The target is a peptidoglycan-binding protein from Streptomyces, or possibly one domain of it, and the binder is a nanobody.

Target sequence: MPPSPASPTAPADEPTLRRHDSGPQVVDLQRRLAQLGLWTLPQRGRFDQHLDEAVQWFQAKYGVRGDPPGVYGPATRRRLESLTS

Starting nanobody: QVQLQESGGGLVQPGGSLRLSCAASGFTINDYTMGWFRQAPGKEREFVAASRWSYGITNYADSVKGRFTISTDNAKNTVYLQMNSLNSGDTAVYYCAARKEPRPPWSVSSNYDYWGQGTQVTVSS

Backbone model:
């Protein structure tokens, strides 16, 4: 069965993150949002309702297009990483 | 004087649909974050959905995503909750709420300033 031809062979070290995901890349997302004052809760690496809301707010405030609302995909990651360290 | 008036609750069979309405007076809903919350007997009030028209924001609790839709009619200054595919876990008193602040969290009930009286939704088992 054919795989999706739109899937590049890029490493999984920059995955799309969304509600219910967890792990160190979620911690990094929380840390970067905190640098912008958009995350004030513990950075526990769980992509919960509040993080979904924070990502959606970031997307709205910074005019990010190309990812679903509340989903930390390539466009949102690119924008957030350009504004943070 | 700010007031929120819910209507549209009632008894419905599993799998059925209802549309709740929340008519607002004393403010323009475009300028507020509008939310729906619900409380079942013996449980804490829980978030259902929120909308902020001016920012194009809508958000939903996991338990209702894909089944419920929040919407507004600015001409009627009214927010709606369309509830489809209802099940017994949706039985609750549903409350409309409003807050001026657009920043999240939208899912925390203590952040909302104005509340309606609630409307009962009962899904028969």
């Amino acid at each position: 069965m054919p795989p999706s031809p739109a899937s590049p062979t890029a490493p999984a070290d920059e995955p799309t993150l969304r509600r219910h995901d967890s792990g160190p890349q979620v911690v990094d997302l929380q840390r970067r949002l905190a640098q912008l004052g958009l995350w004030t809760l513990p950075q526990r690496g769980r992509f919960d309702q509040h993080l979904d809301e924070a990502v959606q707010w970031f997307q709205a405030k910074y005019g990010v297009r190309g990812d679903p609302p509340g989903v930390y995909g390539p466009a949102t990651r690119r924008r957030l990483e350009s504004l943070t360290s | 004087q700010v007031q929120l008036q819910e209507s549209g609750g009632g008894l419905v069979q599993p799998g059925g649909s209802l549309r709740l309405s929340c008519a607002a007076s004393g403010f323009t809903i475009n300028d507020y974050t509008m939310g729906w919350f619900r409380q079942a007997p013996g449980k804490e009030r829980e978030f259902v959905a929120a909308s902020r028209w001016s920012y194009g924001i809508t958000n939903y609790a996991d338990s209702v995503k894909g089944r419920f839709t929040i919407s507004t009619d600015n001409a009627k200054n009214t927010v709606y909750l369309q509830m489809n595919s209802l099940n017994s876990g949706d039985t609750a008193v549903y409350y409309c709420a409003a807050r001026k602040e657009p920043r999240p969290p939208w899912s925390v009930s203590s952040n909302y300033d104005y509340w309606g009286q609630g409307t009962q939704v009962t899904v028969s088992s």

The site is a mostly helical surface with neighbouring loops. At the start, the nanobody's CDR2 and CDR3 meet target E53, Q56 and W57, while its framework reaches target R19 and Q49. Numbering runs sequentially along each chain.

Every structure and binding effect here is computed, not measured. Each step mutates the incumbent, the best nanobody so far, and is judged against it.

## Step 1: P102T

P102 in CDR3 rests against target W57. What does P102T do?

Result: Predicted binding is weaker, and the starting design stays. Threonine still touches W57, so the contacts offer no clear explanation. Proline's rigidity may help shape the loop.

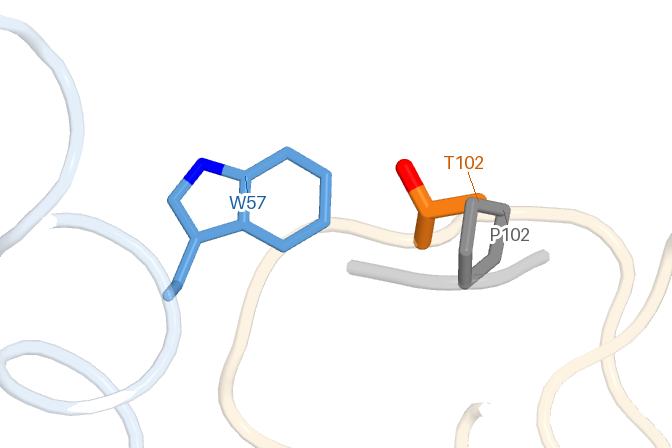
P102T beside target W57, with the old side chain gray, the new one orange and target residues blue. Each close-up shows one of several predicted models, with close polar atoms joined by dashes; the text counts only contacts that most of the models share.

## Step 2: W106M+S107Y

In CDR3, W106 lies against target E53, Q56 and W57, while S107 touches Q49. Both hydrogen-bond to E53. How does W106M+S107Y fare?

Result: The pair is predicted to boost binding and becomes the incumbent. M106 keeps the backbone bond to E53 and contact with E53 and W57. Y107 lies against H50 and E53. Its broad ring may outweigh serine's lost bonds, though neither mutation is tested alone.

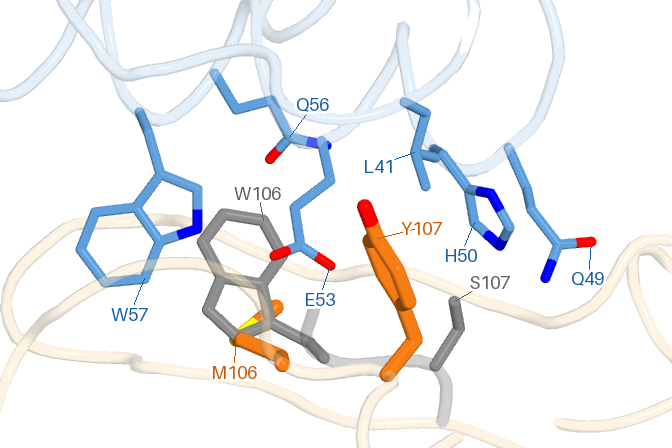
W106M+S107Y with target Q49, H50, E53, Q56 and W57.

## Step 3: I57M+Y107E

I57 in CDR2 contacts target Q56, W57 and A60, and Y107 covers H50 and E53. What follows from I57M+Y107E?

Result: Predicted affinity is far lower, and the pair is discarded. No reliable binding pose emerges. A glutamate near target E53 could be repelled, but methionine may also fit poorly.

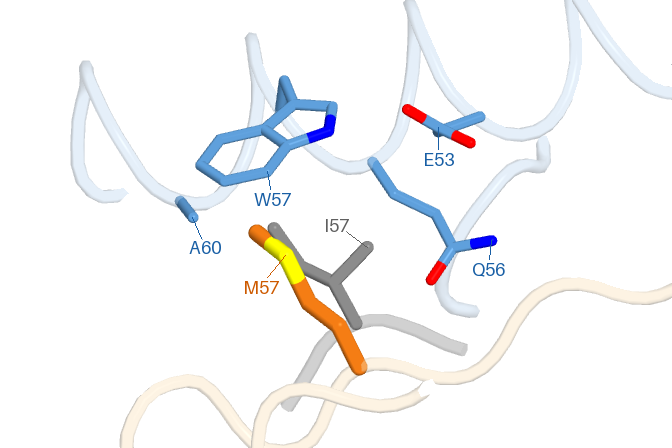
I57M, laid onto the incumbent's pose, near target Q56, W57 and A60.

## Step 4: M106S+Y107S

M106 touches target E53 and W57, and Y107 touches H50 and E53. What happens with M106S+Y107S?

Result: The variant is predicted to bind more weakly, so the incumbent holds. S106 hydrogen-bonds to E53 and S107 to H50, but the larger side chains' packing is gone. Small polar groups seem a poor substitute for that coverage.

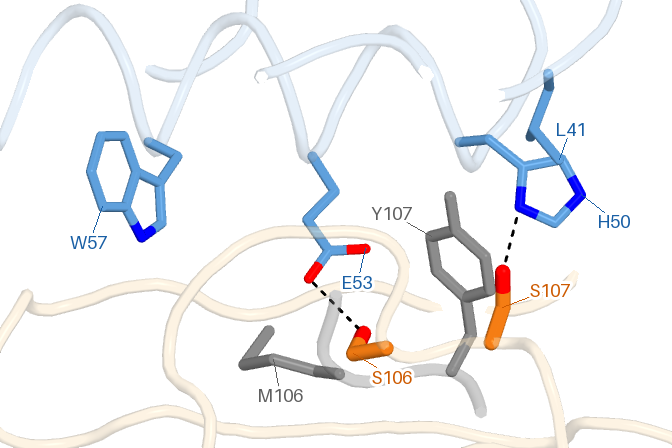
M106S+Y107S with target H50, E53 and W57.

## Step 5: P102F+Y112T

P102 now only grazes target W57, and Y112, also in CDR3, has no lasting target contact. What is the effect of P102F+Y112T?

Result: This is predicted to be very harmful and is dropped. The model cannot place the nanobody with confidence. Phenylalanine might crowd the interface, or Y112 might support the loop from within.

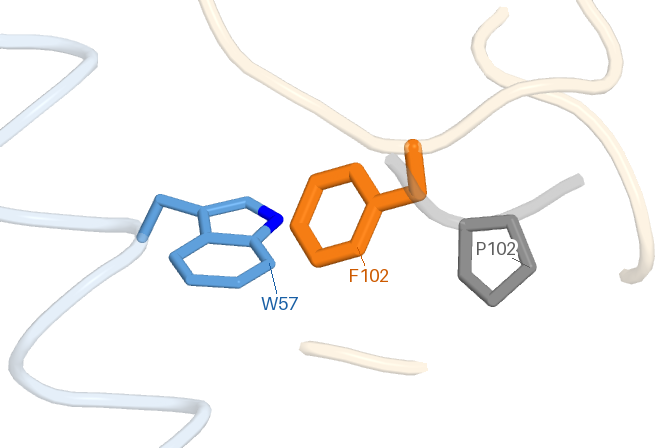
P102F beside target W57.

## Step 6: Y55I+N59R

In CDR2, Y55 sits against target W57 and A60, while N59 hydrogen-bonds to E53 and the backbone of Q49. How does Y55I+N59R compare?

Result: Predicted binding is much weaker, and the incumbent remains. Again there is no trustworthy pose. Losing the aromatic ring or forcing a long arginine into asparagine's place could each be responsible.

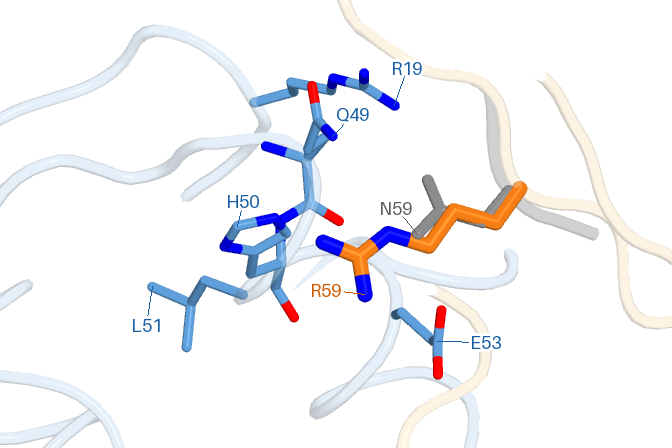
N59R, laid onto the incumbent's pose, near target R19, Q49 and E53.

## Step 7: I29V+P102D

I29 in CDR1 makes no steady contact with the target, and P102 just brushes W57. What does I29V+P102D bring?

Result: Predicted affinity is higher, and both mutations are carried forward. D102 forms a salt bridge and a backbone hydrogen bond with target K61. Nanobody R52 also gains contact with W57, and P104 with L38. V29 stays off the interface, so the charge pair is the likelier cause, although it is not isolated here.

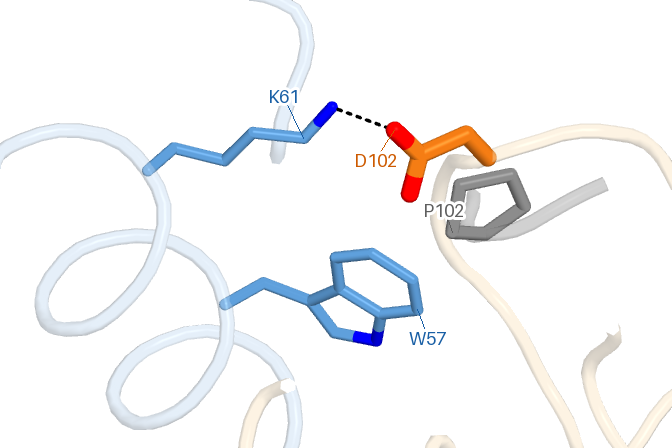
P102D with target W57 and K61.

## Step 8: D102F+Y107S

D102 pairs with target K61, and Y107 rests on H50 and E53. Where does D102F+Y107S lead?

Result: It is predicted to diminish binding sharply and is not kept. F102 touches W57 but loses both links to K61, while S107 makes only a hydrogen bond to H50. Giving up the charge pair and the ring together probably explains the large drop.

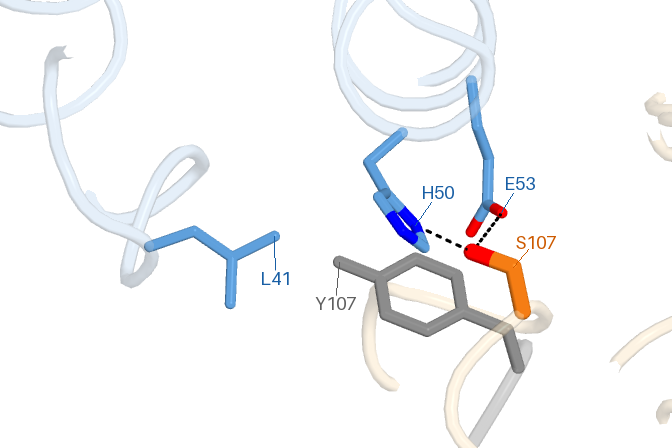
Y107S with target H50 and E53.

## Step 9: D102E

D102 holds target K61 through a salt bridge and a backbone bond. What does D102E, with the same charge and one more carbon, do?

Result: The nanobody is predicted to bind more weakly, so aspartate stays. E102 loses both bonds and scarcely reaches W57. Charge alone appears insufficient, as the shorter side chain seems to set the right geometry.

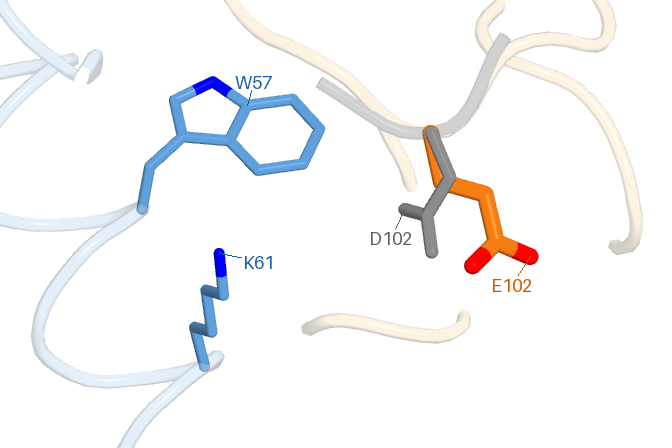
D102E with target W57 and K61.

## Step 10: Y107I

Y107 lies across target H50 and E53. How does Y107I perform?

Result: The mutation is predicted to be harmful, and tyrosine is retained. I107 contacts Q49 and H50 but leaves E53, and nanobody T58 loses its backbone bond to Q56. A flat ring probably spans this patch better than a branched aliphatic group.

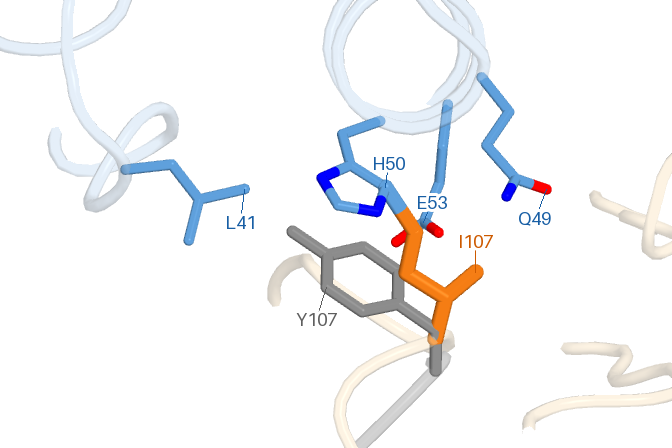
Y107I with target Q49, H50 and E53.

## Step 11: P105G

P105 in CDR3 makes only glancing contact with target E53. What comes of P105G?

Result: The variant is predicted to bind far more tightly and becomes the incumbent. G105 makes a backbone hydrogen bond to E53. Nanobody P104 also gains contact with E53, Y55 reaches K61, and N59 switches its hydrogen bond from E53 to Q56. Glycine has the backbone NH that proline lacks, and its flexibility probably lets the loop settle around the glutamate.

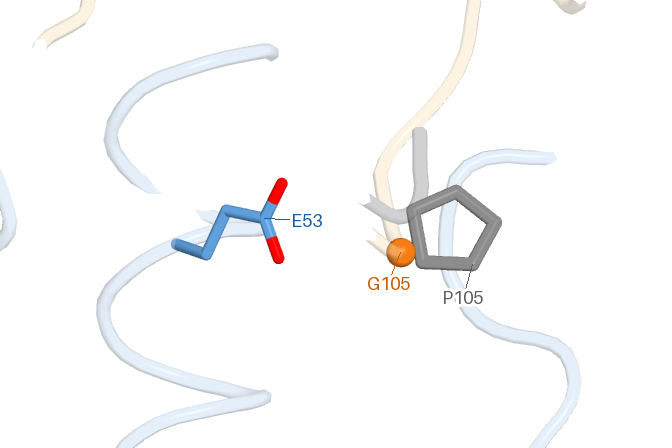
P105G beside target E53.

## Step 12: G105P+M106S

G105 and M106 both form backbone bonds to target E53, and M106 also leans on it. What does G105P+M106S do?

Result: Predicted affinity is much lower, and the incumbent stands. P105 loses the backbone bond, although S106 keeps its own and adds another bond to E53. Since step 11 isolates position 105, restoring proline probably accounts for much of the loss.

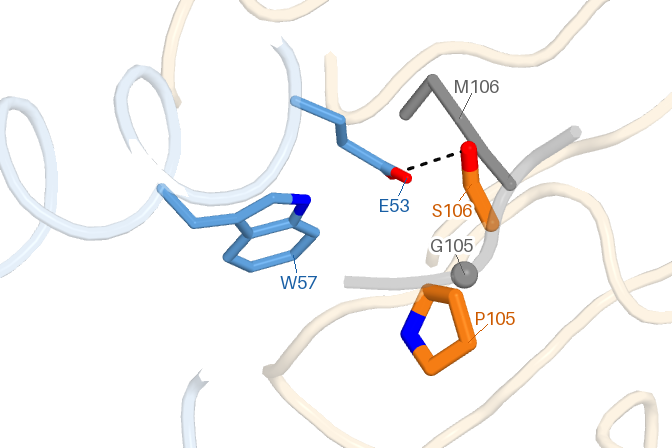
G105P+M106S with target E53 and W57.

## Step 13: I57A+E101F

Nanobody I57 sits against target Q56 and W57, while E101 in CDR3 hardly touches W57. How does I57A+E101F turn out?

Result: The pair is predicted to diminish binding greatly and is set aside. No dependable pose is found. Alanine would remove hydrophobic bulk beside W57, but phenylalanine could also disturb CDR3.

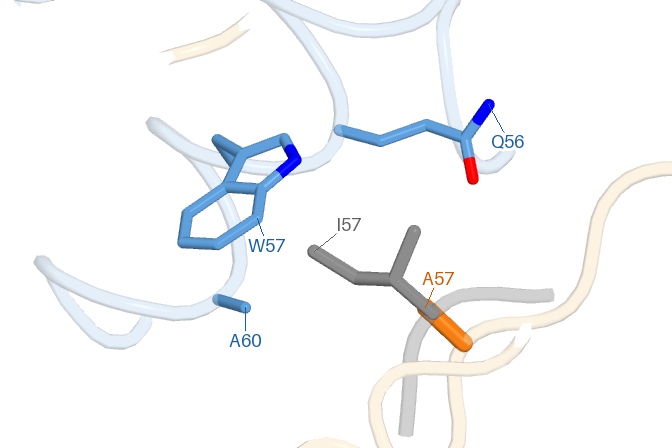
I57A, laid onto the incumbent's pose, near target Q56, W57 and A60.

## Step 14: P104L

P104 in CDR3 nestles among target L38, E53, A54 and W57. What is the effect of P104L?

Result: Predicted binding is far weaker, so proline stays. L104 keeps E53 and A54 but loses L38 and W57, and nanobody Y55 loses contact with A60 and K61. Proline's compact ring likely fits this hollow and steadies the loop in a way leucine cannot.

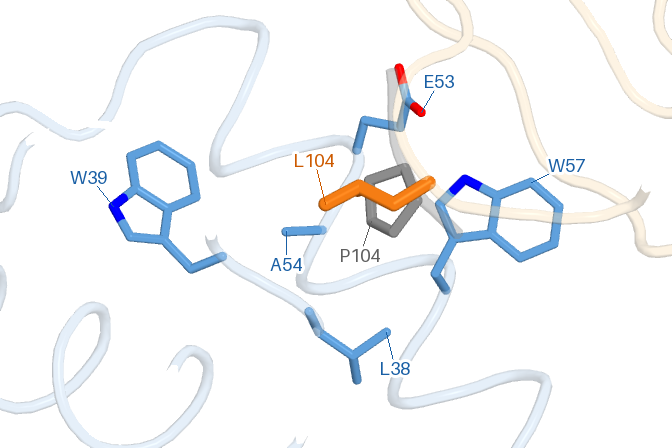
P104L with target L38, E53, A54 and W57.

## Step 15: R52L+D102S

R52 in CDR2 lies against target W57, and D102 bonds to K61. How does R52L+D102S fare?

Result: It is predicted to be harmful, leaving the incumbent in place. Both new residues touch W57, but the links to K61 vanish. That loss is a plausible cause, consistent with step 9, though R52L may contribute.

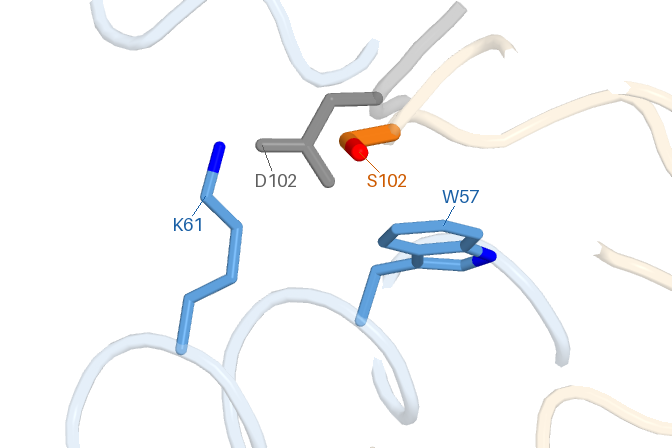
D102S with target W57 and K61.

## Step 16: T58A+N59D

In CDR2, T58 only skims target Q56, while N59 hydrogen-bonds to it. What happens with T58A+N59D?

Result: Predicted affinity is lower, and the pair is not adopted. A58 has no steady contact, and D59 trades the Q56 bond for a salt bridge with target R19. The new charge pair apparently does not repay what the two mutations give up.

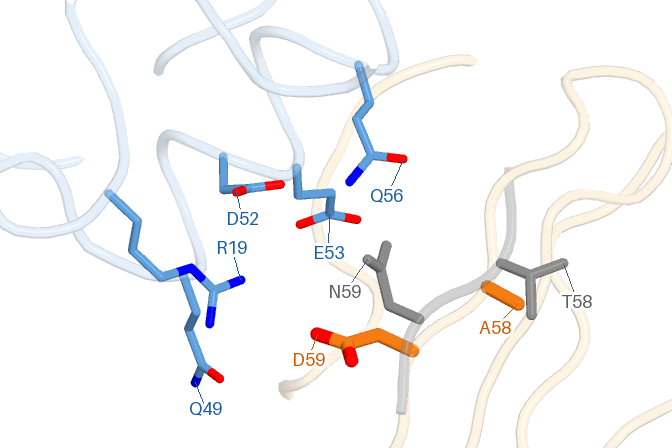
T58A+N59D with target R19, E53 and Q56.

## What the target wants

The best design is the incumbent from step 11, carrying I29V+P102D+P105G+W106M+S107Y. It has a confidently modelled interface and is predicted to bind far more tightly than the starting nanobody.

Final nanobody: QVQLQESGGGLVQPGGSLRLSCAASGFTVNDYTMGWFRQAPGKEREFVAASRWSYGITNYADSVKGRFTISTDNAKNTVYLQMNSLNSGDTAVYYCAARKEDRPGMYVSSNYDYWGQGTQVTVSS

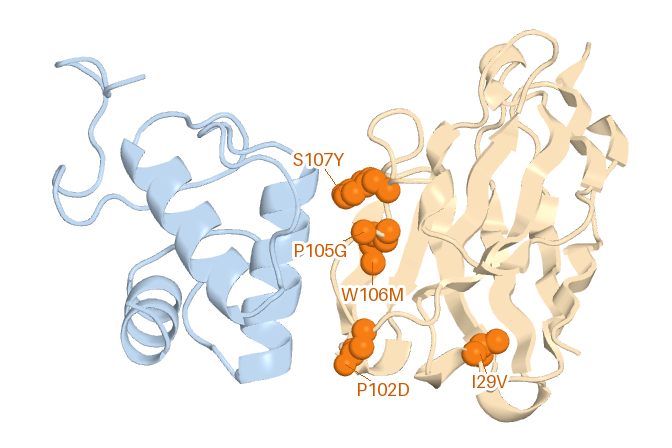
The final complex, with the target pale blue, the nanobody pale orange and side chains that differ from the start as orange spheres.

The predictions favor a CDR3 fitted closely around target E53. That means a compact proline at 104 beside target L38, A54 and W57, and glycine at 105 so that the backbones of both 105 and 106 can bond to E53. Position 107 suits an aromatic ring over target Q49, H50 and E53, and 102 suits a short acid facing K61. Methionine serves at 106, though it is never tested alone.

In CDR2, the predictions favor keeping R52, Y55 and I57 against target W57, and N59 bonded to Q56. This evidence is less direct, because those positions change only in paired mutations.

The models disfavor proline at 105, leucine at 104, isoleucine at 107, serines at 106 and 107, and a longer acid or neutral residue in place of D102. A new hydrogen bond or salt bridge does not guarantee stronger predicted binding when it displaces a well-fitted contact.